The target is a DsrH family protein from Methanothrix.

Target sequence: MGPVVFLVDSPPYSYERAFGALNAAAVCLPIGSAVALYADGVYLALADQRGHLAGLLYAYPEIDVFAHEPSMAERGLLSCDLLDRVEMLDDLEFVERIKSFRAMVVM

Starting minibinder: MSKIEKYLEILERFLELLDEVEDEEEKQYVSKVFFTYLGENKSKEDEDSELYFNLDEAVERYKSFPNPNEKLLEFFEEVKKILS

All structures here are models, and every effect on binding is a computed estimate that no experiment has tested.

## Variant 1: position 12

Compared with the starting design, the binder carrying arginine in place of Glu12 shows a large predicted loss of affinity. Glu12, in the binder's first helix, lies against target Met1. The variant cannot be placed reliably on the target, so the charge reversal is only a possible cause.

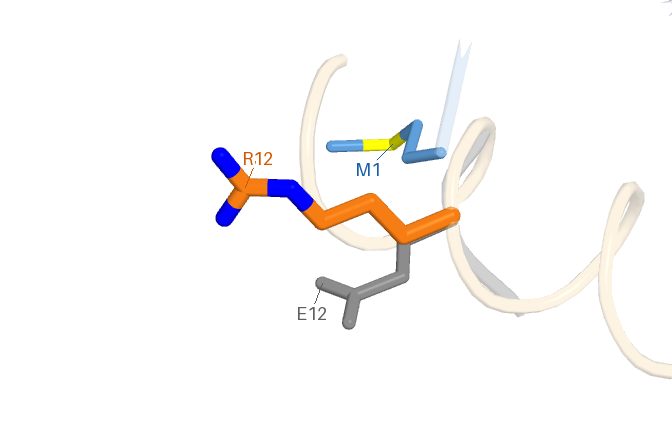
Arginine (orange) in place of Glu12 (gray), overlaid on the earlier pose beside target Met1 (blue). The close-ups each come from a single predicted structure, whose polar contacts are dashed; a bond that most other predictions lack is treated as absent in the text.

## Variant 2: positions 19 and 32

The variant with glycine in place of Asp19 and arginine in place of Lys32 is expected to lose affinity. Glycine gives up the first helix's salt bridge to target Arg102. In the second helix, Lys32 sits near the like-charged target Arg17 and hydrogen-bonds to the backbone of target Met107, whereas arginine only grazes target Val105 and Val106. Either mutation could be responsible.

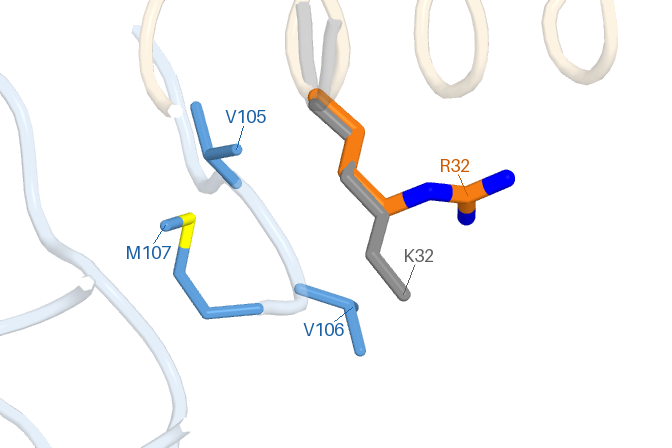
Arginine in place of Lys32, with target Val105, Val106 and Met107.

## Variant 3: position 19

As for serine in place of Asp19, the binder is predicted to bind much more loosely. No trustworthy pose emerges. Serine cannot pair charges with target Arg102, but neither can glycine, whose variant suffers less, so the salt bridge does not explain the whole drop.

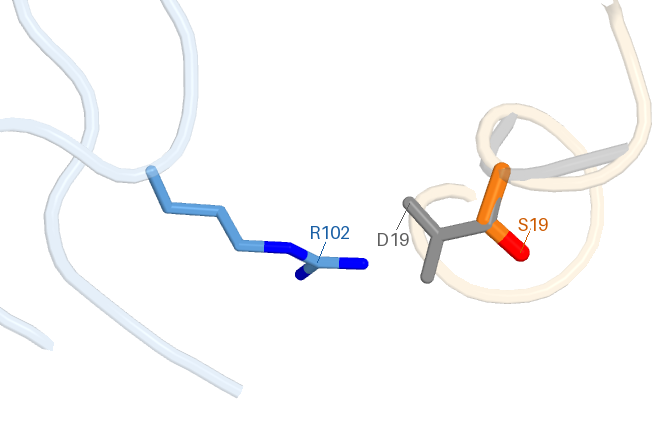
Serine in place of Asp19, overlaid on the earlier pose with target Arg102.

## Variant 4: position 38

With phenylalanine in place of Leu38, computed affinity falls. Both side chains reach from the second helix to target Val27, but binder Tyr7 now loses its own contact with that valine. The ring may crowd a shared spot.

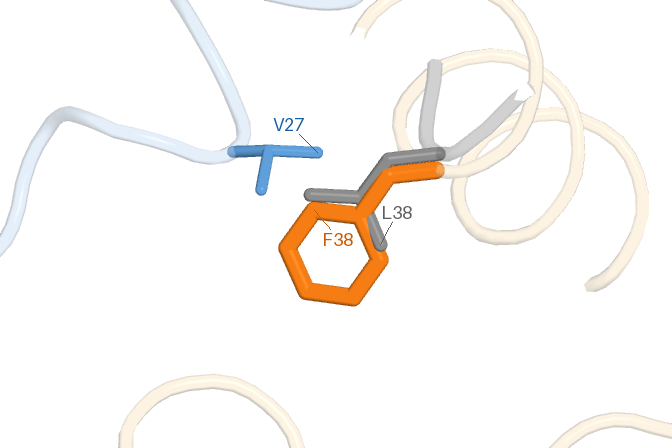
Phenylalanine in place of Leu38, with target Val27.

## Variant 5: positions 4 and 15

Glutamate in place of Ile4 and phenylalanine in place of Leu15, both in the first helix, make the binder a stronger predicted partner. Ile4 has no lasting target contact, and glutamate merely brushes target Pro30. Leu15 touches target Met1 and forms a backbone hydrogen bond with target Arg102; phenylalanine instead packs against both and reaches target Val4. Fuller nonpolar packing is a plausible cause, though neither mutation is tried alone. Both carry forward in the new incumbent, the best design so far.

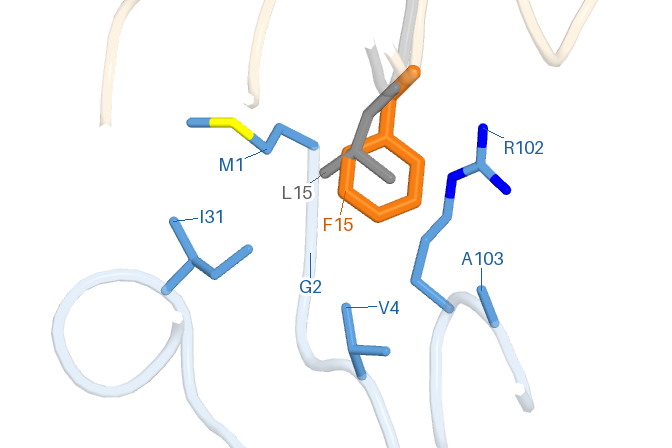
Phenylalanine in place of Leu15, with target Met1, Gly2, Val4, Ile31, Arg102 and Ala103.

## Variant 6: positions 4 and 31

Relative to the incumbent, the binder with leucine in place of Glu4 and proline in place of Ser31 shows a steep drop in modeled affinity. Leucine rests on target Pro30, proline keeps serine's contact with target Val105, and binder Leu51 picks up target Phe19. However, binder Gln28 loses its hydrogen bonds to the backbone of target Met104 and Val106. Proline lacks a backbone NH and may distort the second helix, though its effect is not isolated.

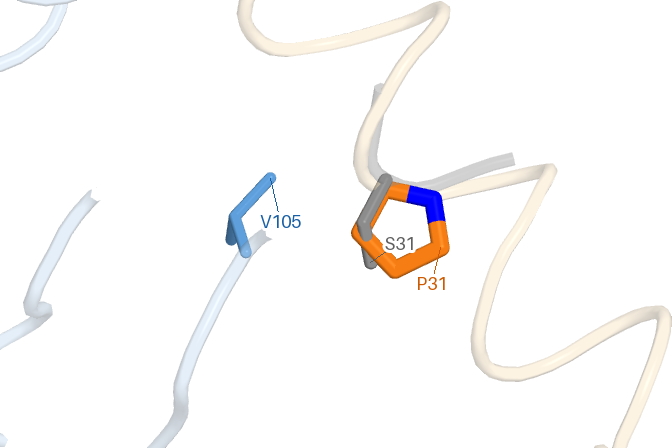
Proline in place of Ser31, with target Val105.

## Variant 7: position 51

The variant with tyrosine in place of Leu51 is predicted to gain a great deal of affinity. This loop leucine has no consistent target contact, whereas tyrosine lies against Glu16, Phe19 and Gly20 on a target helix. Glycine's lack of a side chain probably leaves room for the ring. Binder Phe35 also gains target Val4, binder Lys42 gains target Asn23, and binder Asp46 hydrogen-bonds to target His52, while binder Leu38 eases off target Val27. This variant becomes the incumbent.

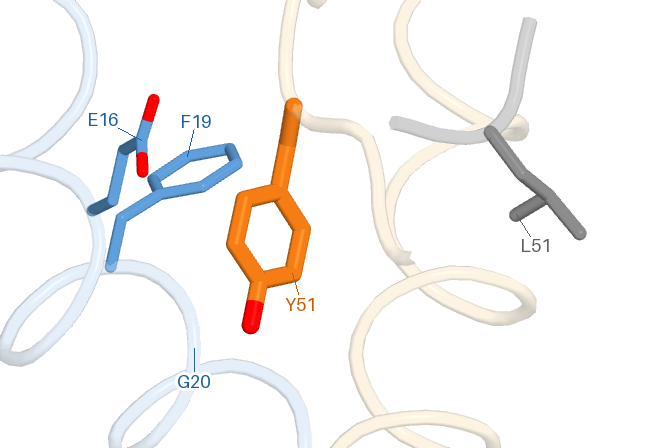
Tyrosine in place of Leu51, with the old binder overlaid on the new pose beside target Glu16, Phe19 and Gly20.

## Variant 8: position 35

For tryptophan in place of Phe35, the prediction is looser binding. From the second helix, phenylalanine covers target Val4, Phe6, Cys28 and Val105. Tryptophan keeps these and adds target Met107, while binder Leu11 and Leu38 pick up target Met1 and Val27, respectively. Yet binder Ser31 leaves target Val105, and binder Gln28 loses its bond to the target Met104 backbone. The larger ring may push its neighbors out of position.

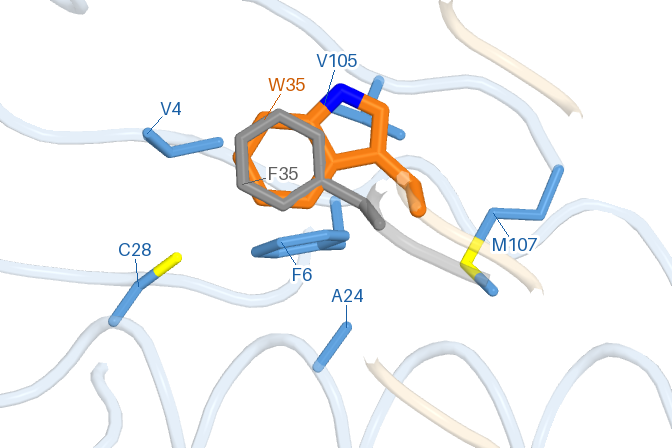
Tryptophan in place of Phe35, with target Val4, Phe6, Ala24, Cys28, Val105 and Met107.

## Variant 9: position 35

With tyrosine in place of Phe35, predicted affinity rises. The ring covers the same target residues, and binder Phe15 now also reaches target Ile31. A single ring seems to suit this nonpolar patch, but the hydroxyl shows no hydrogen bond to the target, so its advantage is largely unexplained. Tyr35 joins the incumbent.

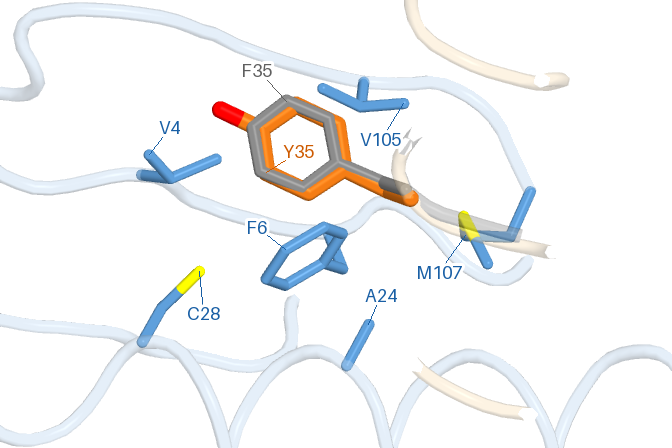
Tyrosine in place of Phe35, with target Val4, Phe6, Ala24, Cys28, Val105 and Met107.

## Variant 10: position 52

Lysine in place of Tyr52 renders the binder less potent in the prediction. Neither side chain at this loop position engages the target consistently, and binder Ser49 actually settles onto target Phe19. The contacts do not account for the loss; Tyr52 may support the loop's shape.

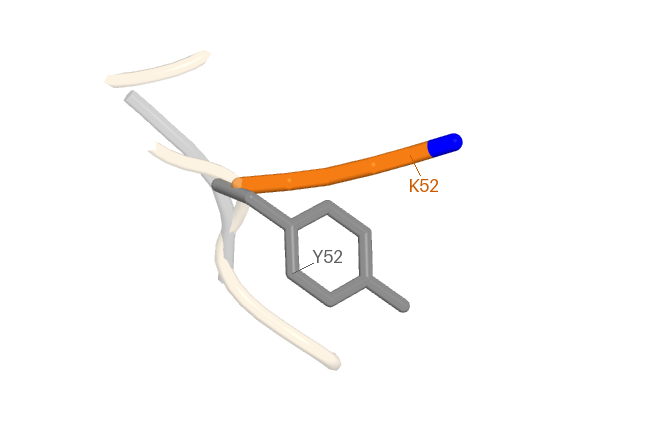
Lysine in place of Tyr52, with no target residue near enough to draw.

## Variant 11: positions 35 and 49

Against the incumbent, the binder carrying phenylalanine in place of Tyr35 and histidine in place of Ser49 shows lower computed affinity. Histidine presses on target Phe19 and His52, which the loop serine only skims, but binder Asp46 loses its hydrogen bond to that target histidine. Phe35 lets go of target Val4, and binder Phe15 of target Ile31. Undoing variant 9 could explain the decline, leaving histidine's share unclear.

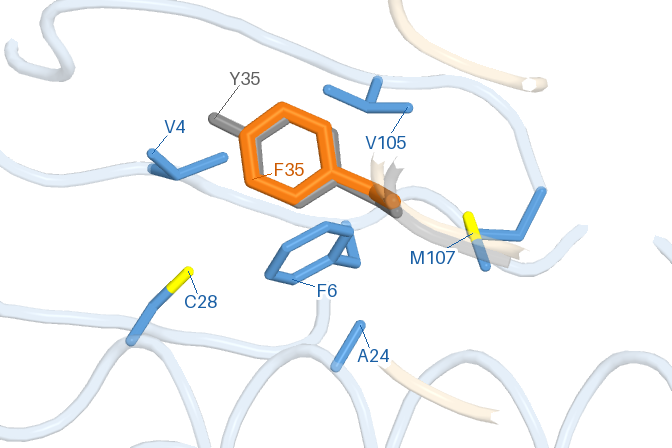
Phenylalanine in place of Tyr35, with target Val4, Phe6, Ala24, Cys28, Val105 and Met107.

## Variant 12: position 32

The variant with alanine in place of Lys32 is expected to keep roughly the incumbent's affinity. Alanine removes the positive charge near target Arg17 and lightly touches target Val105, Val106 and Met107. Binder Gln28 loses its hydrogen bonds to the target backbone, and binder Ser31 slips off target Val105. Reduced repulsion may offset these losses. The incumbent keeps Lys32.

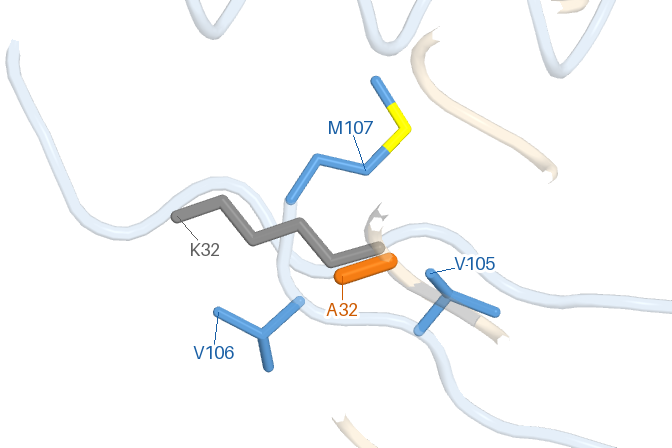
Alanine in place of Lys32, with target Val105, Val106 and Met107.

## Variant 13: positions 12 and 45

As for leucine in place of Glu12 with lysine in place of Glu45, modeled binding is far looser. Leucine still meets target Met1, while lysine, in the second helix, abandons glutamate's faint contact with target Tyr60. Binder Leu11, Phe15 and Tyr35 lose target Ile31, Arg102 and Val4, respectively. Both mutations remove a negative charge, and their effects cannot be separated.

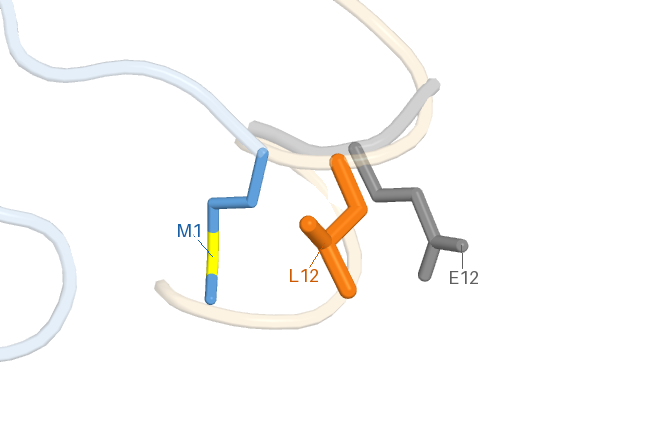
Leucine in place of Glu12, with target Met1.

## Variant 14: positions 7 and 35

With glutamine in place of Tyr7 and phenylalanine in place of Tyr35, predicted affinity falls. Glutamine keeps the first helix's contact with target Val27. As in variant 11, Phe35 loses target Val4 and binder Phe15 loses target Ile31. The repetition points toward position 35 without clearing glutamine.

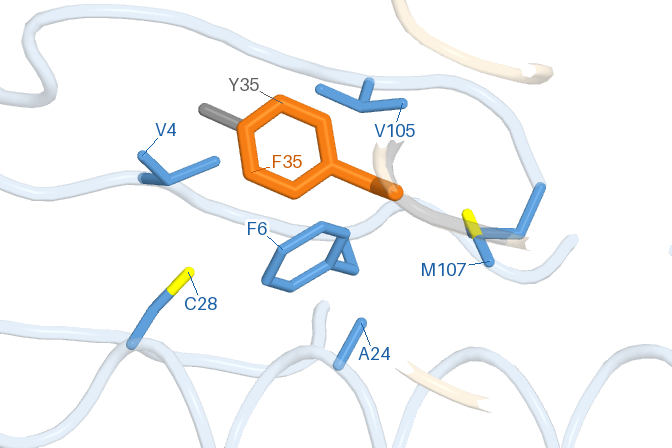
Phenylalanine in place of Tyr35, with target Val4, Phe6, Ala24, Cys28, Val105 and Met107.

## Variant 15: positions 11 and 38

Arginine in place of Leu11 and alanine in place of Leu38 make the binder a far weaker predicted partner. In the incumbent, Leu11 nestles against target Cys28 and Ile31, while Leu38 hardly reaches target Val27. The variant has no dependable pose. A charge forced into nonpolar packing is the likelier cause, though alanine may contribute.

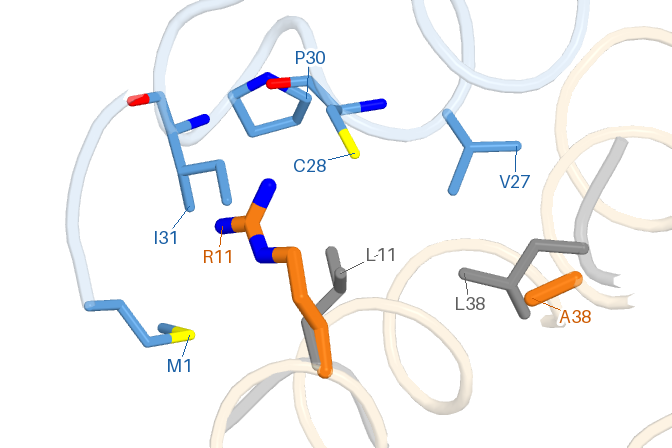
Arginine in place of Leu11 and alanine in place of Leu38, overlaid on the earlier pose with target Met1, Val27, Cys28, Pro30 and Ile31.

## Variant 16: position 8

Compared with the incumbent, the binder carrying phenylalanine in place of Leu8 shows essentially unchanged predicted affinity. This first-helix position trades target Pro30 for target Met1 and Ile31, and binder Gln28 loses its bond to the target Val106 backbone. The exchange seems about even, and Leu8 stays.

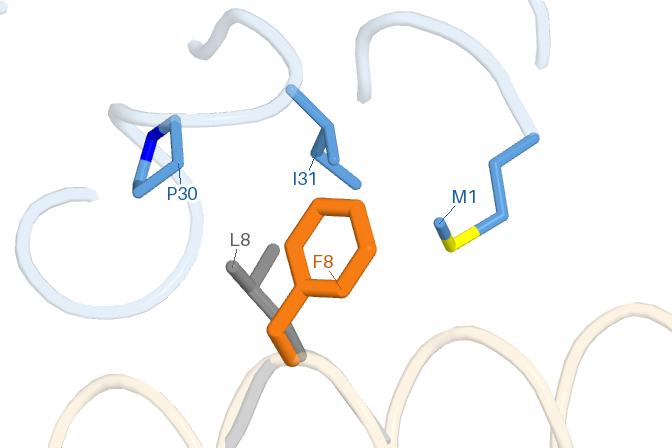
Phenylalanine in place of Leu8, with target Met1, Pro30 and Ile31.

## The resulting design

Variant 9 is the best overall, with a confidently modeled interface and much stronger predicted binding than the start. It carries glutamate in place of Ile4, phenylalanine in place of Leu15, tyrosine in place of Phe35 and tyrosine in place of Leu51.

Final sequence: MSKEEKYLEILERFFELLDEVEDEEEKQYVSKVFYTYLGENKSKEDEDSEYYFNLDEAVERYKSFPNPNEKLLEFFEEVKKILS

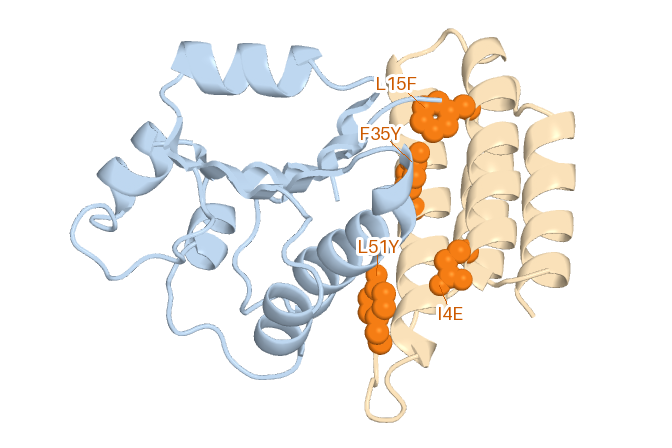
The final complex, with the target pale blue, the binder pale orange and the changed side chains as orange spheres.

## What the target wants

The predictions favor nonpolar and aromatic packing from both binder helices, extended by the loop. The clearest gain comes from tyrosine at binder position 51, over target Glu16, Phe19 and Gly20. At binder position 35, facing target Val4, Phe6, Cys28 and Val105, tyrosine does best and tryptophan worst. Binder Leu11 and Phe15 cover the adjoining surface around target Ile31, although neither is tested alone.

Among polar positions, the models favor keeping binder Glu12 beside target Met1 and binder Asp19 paired with target Arg102. Binder Gln28, Lys42 and Asp46 supply hydrogen bonds, to the target backbone, target Tyr60 and target His52 respectively, but those of Gln28 can be lost with little net change. Binder positions 8 and 32 tolerate phenylalanine and alanine, respectively.

In the binder, the predictions argue against arginine at 12, serine at 19, phenylalanine at 38 and lysine at 52. Arginine at 11 and proline at 31 are also suspect, though each appears only alongside another mutation.